Mutating a minibinder against a DUF3006 domain protein

A tryptophan lies near the C-terminus of the target, a DUF3006 domain-containing protein from Paenibacillaceae, at the end of a helix bearing both hydrophobic and charged side chains. A 75-residue minibinder was modelled against this helix.

Target sequence: MSHIVEGFEGDLCILESDGKLRNVPRSQVDPKVKPGDVVEWNGTKWVPNLRETEERSRHIRALMDEVWEDEE

Starting binder: QDFLAGFSPKAARIIRNILRLAARSKEVRMRRGRIKEFISELDRHLRNEPGISDEEVERVKDVAERLFEFYRAAQ

Folding the sequences together gives this model.
Amino acid sequence: MSHIVEGFEGDLCILESDGKLRNVPRSQVDPKVKPGDVVEWNGTKWVPNLRETEERSRHIRALMDEVWEDEE
Amino acid sequence: QDFLAGFSPKAARIIRNILRLAARSKEVRMRRGRIKEFISELDRHLRNEPGISDEEVERVKDVAERLFEFYRAAQ
């Protein structure tokens, strides 16, 4: 089950899974995690999926290029 | 469409391109968290764009978020 970070509110991290939100302690989240990251529970902490995080960065850059593209 | 009224031509073009992306959001795997990351990057790009005021930046971001949420909900 994949979880996506919606954001942070004080000491809580807000995760979305399957359209539902849940709050988890921010202390249980790897400090490198940012809103929009895909995270997984490793038994101790919510950690980023490095492969999906890199894919996400490339995806966002490609979308920005599309948005700024002029057409003739 | 009402959400394009009052936007500069450059902002309107950007919004039209965002509309195209939002209409394909399933194909491009735009989940809620990725939408928020997209909006954050959009902010950075818009603020570097000459001819778009800070107020217009905020309005463009609001429209973009609403478009993605609309298409995400309209499975």
């Amino acid at each position: 089950m994949s979880h996506i970070v919606e954001g942070f509110e004080g000491d809580l991290c807000i995760l979305e899974s399957d359209g539902k939100l849940r709050n988890v302690p921010r202390s249980q989240v790897d400090p490198k995690v940012k809103p929009g990251d895909v995270v997984e529970w490793n038994g101790t902490k919510w950690v980023p999926n490095l492969r999906e995080t890199e894919e996400r960065s490339r995806h966002i850059r490609a979308l920005m290029d599309e948005v700024w593209e002029d057409e003739e | 469409q009402d959400f394009l009224a009052g936007f500069s031509p450059k902002a309107a073009r950007i919004i039209r391109n965002i509309l195209r992306l939002a209409a394909r959001s399933k194909e491009v795997r735009m989940r809620r968290g990725r939408i928020k990351e997209f909006i954050s990057e959009l902010d950075r790009h818009l603020r570097n764009e000459p001819g778009i005021s800070d107020e217009e930046v905020e309005r463009v971001k609001d429209v973009a978020e609403r478009l993605f949420e609309f298409y995400r909900a309209a499975q």

All structures and binding outcomes here were computed by structure prediction, and none was measured experimentally. In the starting model, the binder's first two helices enclosed the target's Ile60, Leu63, Met64, Val67 and Trp68, with salt bridges around the edge. A script chose the mutations, all in the binder. Each candidate was built from and compared with the template, the best design up to that point.

(1) L19D + G33T + R34L. Binder Leu19 had no steady contact, Gly33 grazed target Glu6 and Glu16, and Arg34 paired with target Glu55 while lying against Arg56, His59 and Ile60. Predicted affinity was higher, and this candidate became the template. Thr33 packed against target Ile4, Glu6 and Glu16 and hydrogen-bonded to Glu16 and Arg56, apparently tying the target's strands and helix to the binder. Leu34 rested on target Arg56 and Ile60, perhaps relieving repulsion between the arginines. Asp19 made no steady contact.

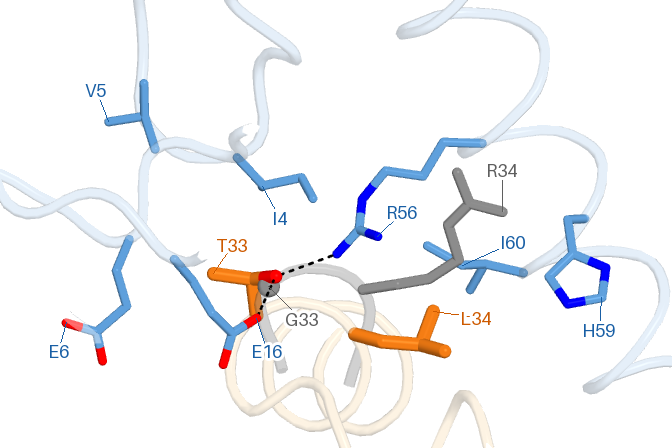
G33T and R34L near target Ile4, Glu6, Glu16, Arg56 and Ile60, with old side chains gray, new ones orange and target residues blue. In every panel, a dashed line is a polar contact in that particular model; the text counts only contacts that most of the models share.

(2) R24L. Binder Arg24 formed a salt bridge with target Glu66. The mutation left predicted affinity essentially unchanged and was not kept. Leu24 found no steady partner, so the bridge probably contributed little, as is common where water competes for the charges.

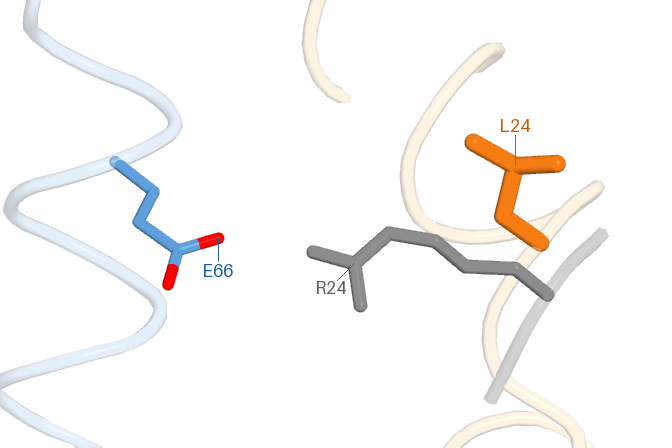
R24L beside target Glu66.

(3) E27G + T33S. Binder Glu27 brushed target His59, while Thr33 engaged target Ile4, Glu6, Glu16 and Arg56. The pair was expected to reduce affinity. Ser33 still reached Ile4 and hydrogen-bonded to Glu16, but lost the other interactions. Threonine's methyl group may help seat the residue, although Gly27, now out of contact, could also have weakened its helix.

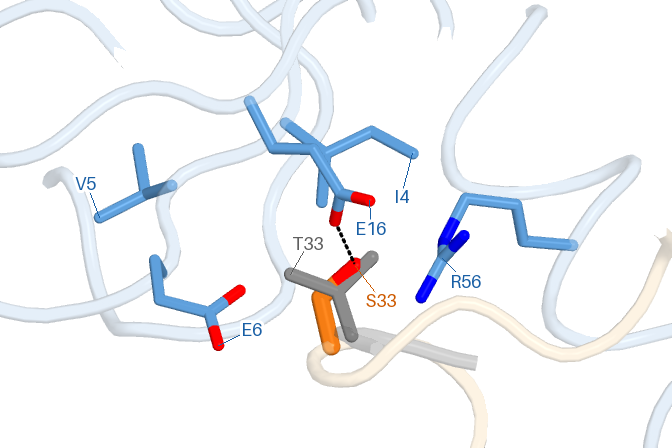
T33S among target Ile4, Val5, Glu6, Glu16 and Arg56.

(4) R13N + L21M. Binder Arg13 hydrogen-bonded to the backbone of target Trp68 and Asp70, and binder Leu21 lay against target Leu63. By the score this candidate was about level with the template, which stayed. Asn13 bonded to the backbone of target Glu69, and Met21 reached both Leu63 and Val67. Contacts along the target's tail seem to have been exchanged with little net effect.

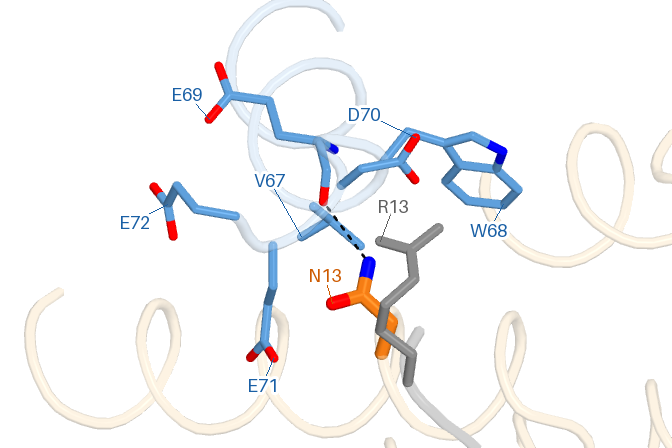
R13N alongside target residues Val67 to Glu72.

(5) R20L + E37V + E49A. Binder Arg20 paired with target Asp70, Glu37 paired with target Arg56 and touched Ile60, and Glu49 hydrogen-bonded to target Trp68. Predicted affinity was lower. Leu20 lost contact, while Val37 and Ala49 offered only nonpolar packing on Ile60 and Trp68, respectively. The combined polar losses, or valine's poor fit to a helix, could account for this.

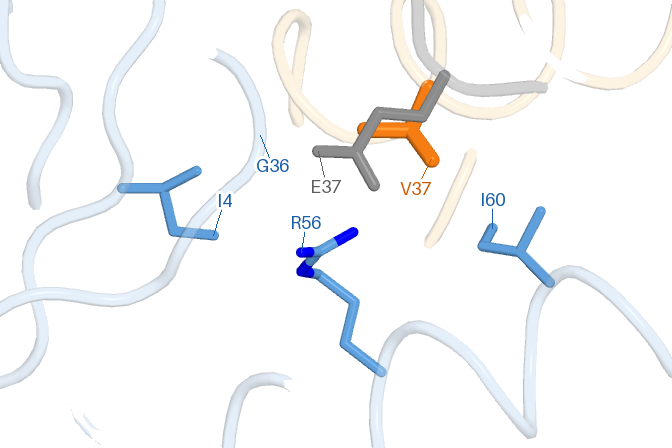
E37V near target Ile4, Gly36, Arg56 and Ile60.

(6) H45R. Binder His45 lay against target Met64 and Trp68. This single mutation was expected to enhance affinity and entered the template. Arg45 preserved that packing and added a salt bridge to target Asp65. Arginine probably suits the site because its long stem can cover hydrophobic surface while its charged tip reaches the neighboring carboxylate.

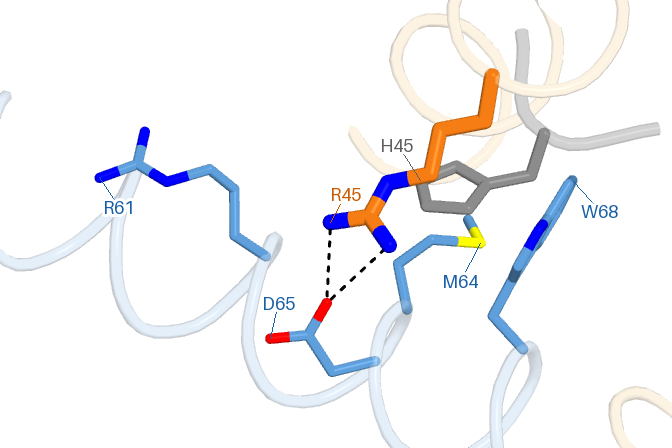
H45R with target Arg61, Met64, Asp65 and Trp68.

(7) I14Q + L42W + R45Y. All three original side chains touched target Trp68; binder Leu42 and Arg45 also covered target Met64, and Arg45 paired with Asp65. The candidate was far inferior by the score, and its placement on the target was too uncertain to assign contacts. Added bulk, a polar group beside Trp68 and the loss of arginine's charge were all plausible causes.

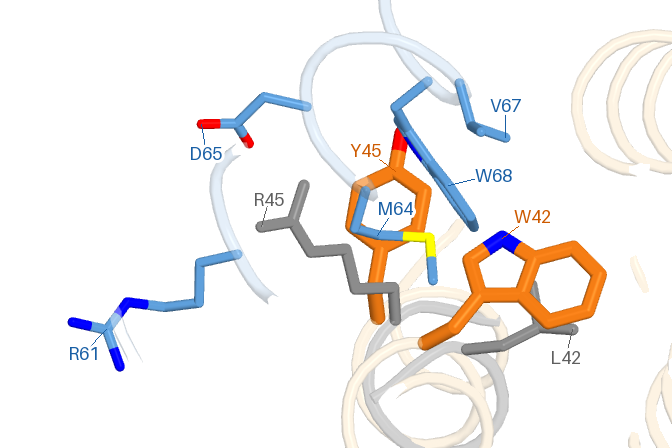
R45Y and L42W, laid onto the template's pose, near target Met64, Asp65, Val67 and Trp68.

(8) R13Y + N17Q + R32M. Binder Arg13 and Asn17 hydrogen-bonded to the target backbone between Val67 and Asp70, and the backbone of Arg32 bonded to target Glu16. Predicted affinity fell. Tyr13 bonded to the backbone of target Glu69 and Glu71, and Met32 kept the Glu16 bond. Gln17 still touched target Val67 but lost its hydrogen bonds, suggesting that the shorter asparagine fitted better, though the change was not tested alone.

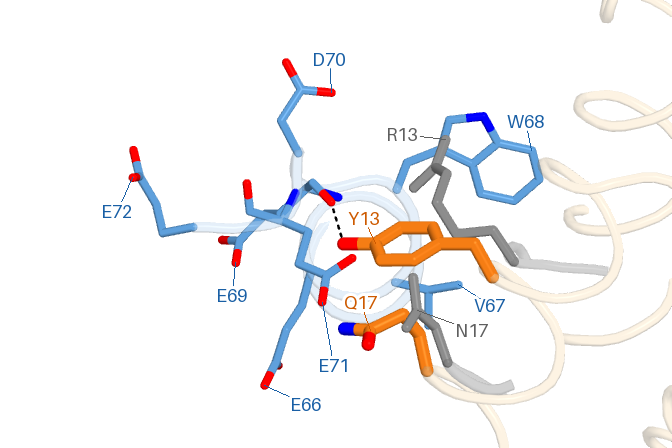
R13Y and N17Q along target residues Glu66 to Glu72.

(9) R31L + T33G + L34R. Binder Arg31 sat near the like-charged target Arg56, Thr33 linked that residue with the target's strands, and Leu34 touched target Ile60. These mutations were expected to reduce affinity. Leu31 gained packing on target Ile60 and Leu63, but Gly33 had only a backbone bond to target Glu6, and Arg34 brought positive charge back beside Arg56. The changes at 33 and 34 probably outweighed any gain at 31.

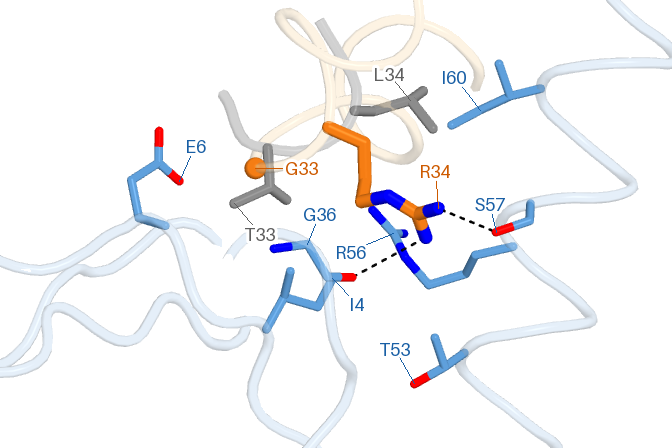
T33G and L34R near target Ile4, Glu6, Arg56, Ser57 and Ile60.

(10) I18V + R32E + L34A. Binder Ile18 touched target Val67, Arg32 bonded through its backbone to target Glu16, and Leu34 covered target Ile60. The result was inferior by the score. Val18 retained its contact, but Ala34 scarcely reached Ile60, and Glu32 placed negative charge near target Glu6, to which its backbone now bonded. Repulsion and thinner packing may both have mattered.

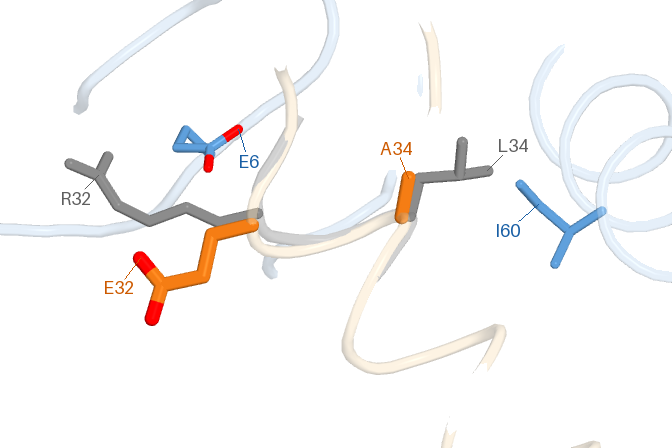
R32E and L34A by target Glu6 and Ile60, with the old binder laid onto the new pose.

(11) E27H + E49N. Binder Glu27 and Glu49 only grazed target His59 and Trp68, respectively, in this template. Predicted affinity was lower with the pair. Both replacements remained marginal, while binder Arg13 and Asn17 lost hydrogen bonds to the target's tail. Contacts at the mutated sites did not explain the result.

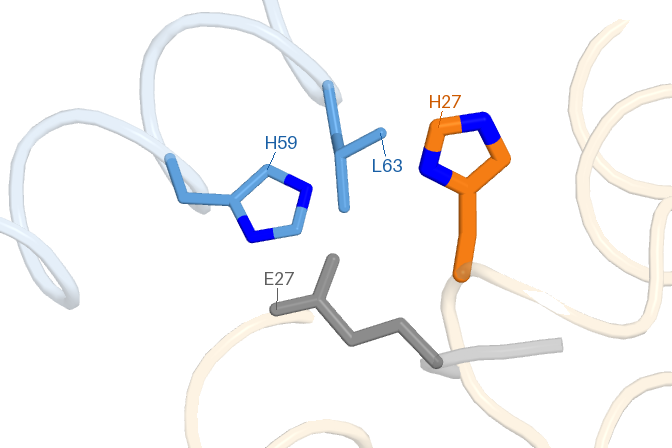
E27H near target His59 and Leu63, with the old binder laid onto the new pose.

(12) K36R + R45I. Binder Lys36 paired with target Glu6, and Arg45 spanned target Met64, Asp65 and Trp68. Predicted affinity dropped sharply, and no reliable binding arrangement emerged. Isoleucine cannot pair with Asp65 and branches close to the backbone, making it the likelier cause, but the conservative change at 36 could not be excluded.

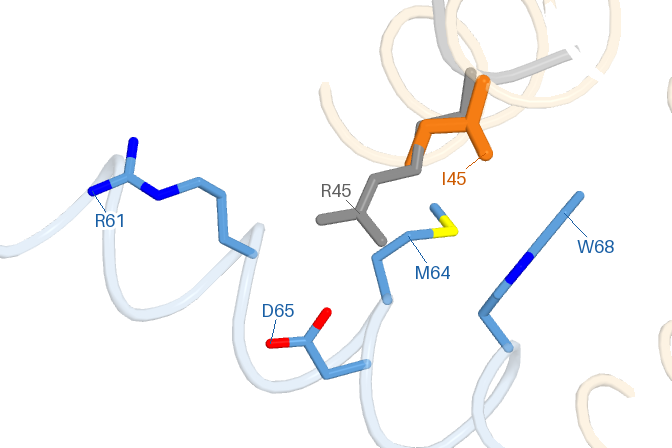
R45I with target Arg61, Met64, Asp65 and Trp68.

(13) V28Q + L42A. Binder Val28 lightly touched target Leu63, and Leu42 nestled against target Met64 and Trp68. This candidate was inferior to the template by the score. Gln28 had no steady partner, and Ala42 reached Met64 but not Trp68. The smaller side chain probably left the hydrophobic center underfilled.

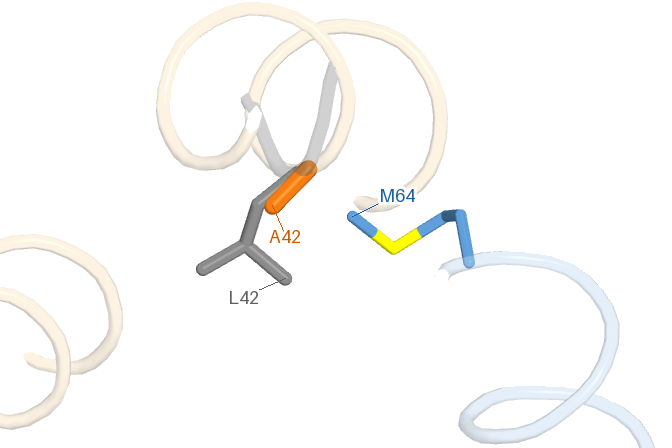
L42A beside target Met64, with the old binder laid onto the new pose.

(14) T33G + L34R. Binder Thr33 engaged target Ile4, Glu6, Glu16 and Arg56, and Leu34 lay on target Ile60. Restoring the starting residues was expected to reduce affinity. Gly33 only skimmed the target, and Arg34 packed on Ile60 and Arg56 with the like charges close together. Since binder Asp19 remained, this supported crediting the first candidate's gain to positions 33 and 34, without separating them.

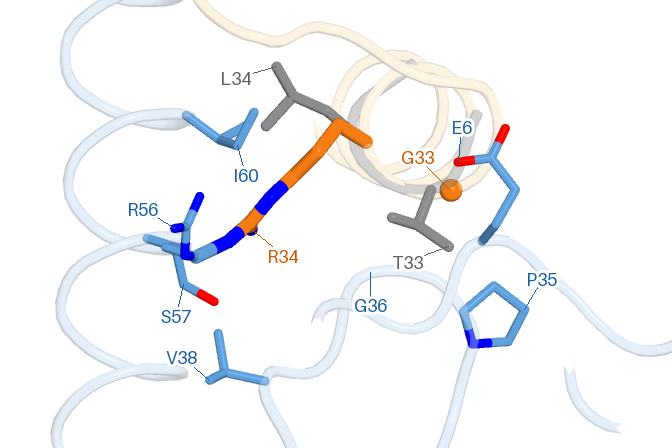
T33G and L34R near target Glu6, Gly36, Arg56 and Ile60, with the old binder laid onto the new pose.

(15) R45L. Binder Arg45 packed against target Met64 and Trp68 and paired with Asp65. Leucine gave a lower predicted affinity. It kept the packing but could not form the salt bridge. Together with the earlier histidine comparison, this pointed to the Asp65 pairing as arginine's advantage.

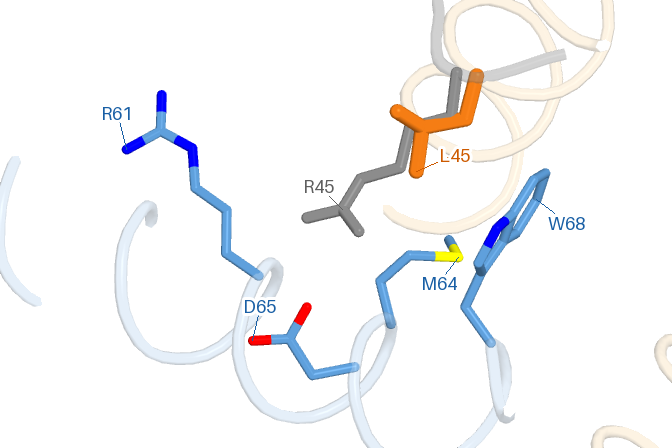
R45L with target Arg61, Met64, Asp65 and Trp68.

(16) E27Q + L42F. Binder Glu27 made glancing contact with target His59, and Leu42 lay against target Met64 and Trp68. The score placed this candidate below the template. Gln27 lost contact, and Phe42 kept leucine's partners, but binder Arg13 and Asn17 lost bonds to the target's tail. The larger ring may have shifted the fit, although the contacts gave no firm explanation.

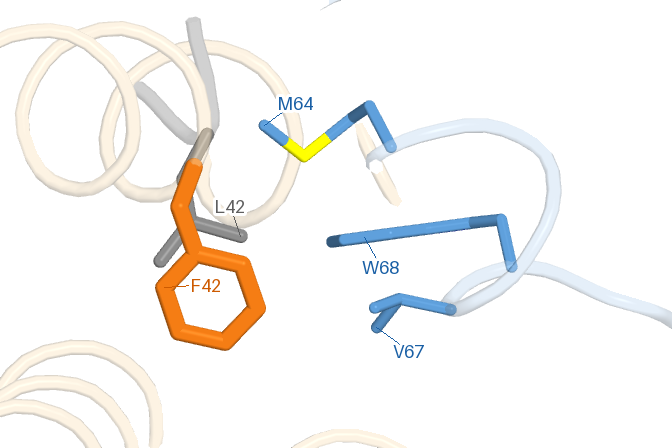
L42F against target Met64, Val67 and Trp68.

(17) I14L + R31S + F38L. Binder Ile14 touched target Trp68, Arg31 sat near target Arg56, and Phe38 covered target Leu63, Met64 and Val67. Predicted affinity was much higher, and all three mutations were carried forward. Ser31 removed the close like charge and hydrogen-bonded to target Glu16. Leu38 kept Leu63 and Met64, while Val67 gained contacts from binder Leu14 and Leu21. Better electrostatics and closer packing may both have contributed; no mutation was isolated.

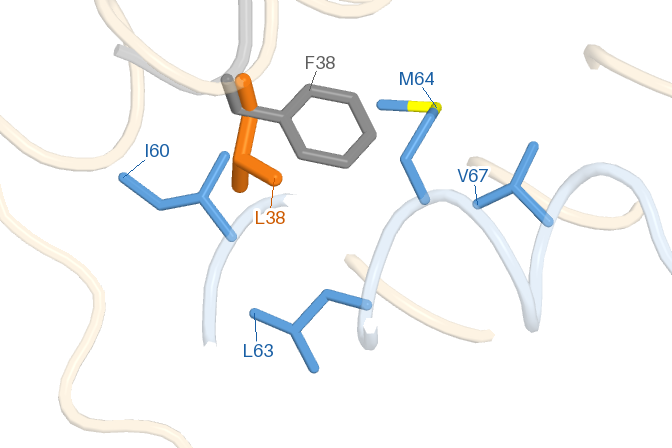
F38L among target Ile60, Leu63, Met64 and Val67.

(18) L14I + E37A. Binder Leu14 touched target Val67 and Trp68, and Glu37 paired with target Arg56 while lying on Ile60. The candidate was superior by the score and became the template. Ile14 touched only Trp68, and Ala37 kept Ile60 without the salt bridge. Neither that bridge nor leucine at 14 was therefore essential in the model. The contacts did not explain the gain, though alanine favors helices more than glutamate or the valine tried earlier.

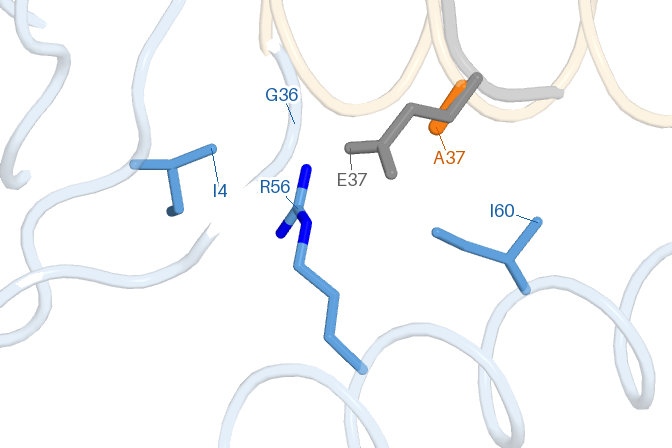
E37A near target Ile4, Gly36, Arg56 and Ile60.

(19) R24L + S31A + R32G. Binder Arg24 paired with target Glu66, Ser31 hydrogen-bonded to target Glu16, and Arg32 lay on target Glu6 with its backbone bonded to Glu16. The combination was expected to reduce affinity. Leu24 lost contact, Ala31 lacked the bonding hydroxyl, and Gly32 kept only the backbone bond. Because R24L alone had been neutral in an earlier template, positions 31 and 32 were the likelier source.

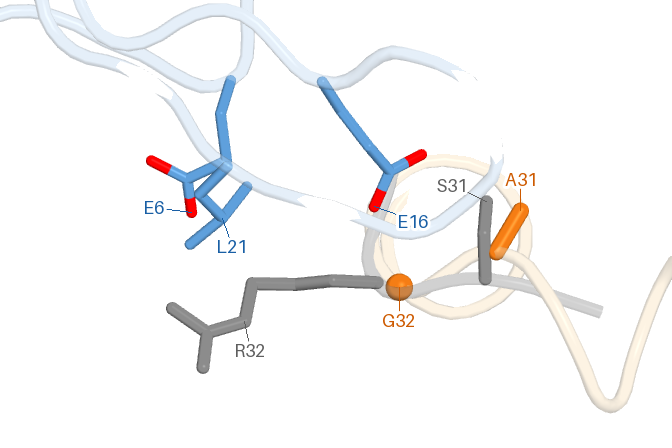
R32G and S31A near target Glu6, Glu16 and Leu21.

Candidate 18 was the best overall, with a confidently modelled interface and much higher predicted affinity than the start. It carried L19D + R31S + G33T + R34L + E37A + F38L + H45R.

Final binder: QDFLAGFSPKAARIIRNIDRLAARSKEVRMSRTLIKALISELDRRLRNEPGISDEEVERVKDVAERLFEFYRAAQ

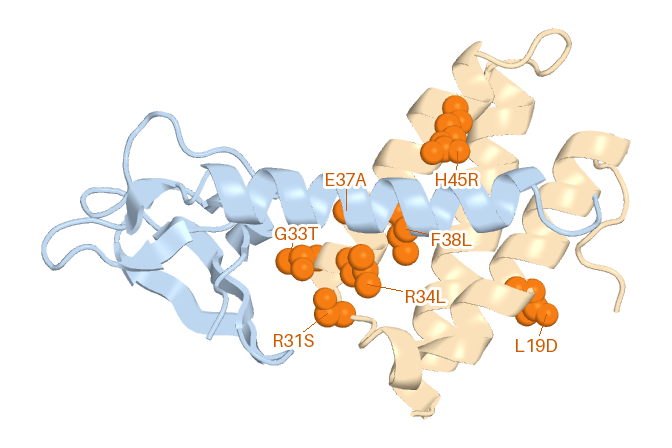
The final complex, with the target pale blue, the binder pale orange and side chains differing from the start as orange spheres.

The predictions favored aliphatic coverage of the target helix from Ile60 to Trp68: binder leucines at 21, 34, 38, 42 and 46, isoleucines at 14 and 18, and alanine at 37. The best-supported single choice was binder Arg45, covering target Met64 and Trp68 while pairing with Asp65. Near the target's strands, small hydroxyl-bearing residues were favored, with binder Ser31 and Thr33 bonding to target Glu16, flanked by Arg32 and Lys36 against target Glu6. Binder Arg13 and Asn17 held the backbone of the target's tail, whereas the salt bridges from positions 24 and 37 appeared dispensable.

The predictions disfavored uncharged replacements for binder Arg45. On less direct evidence, from combined mutations, they also argued against alanine or aromatic residues at 42, glycine at 33, acidic residues facing target Glu6, and arginine at 31 or 34 beside target Arg56.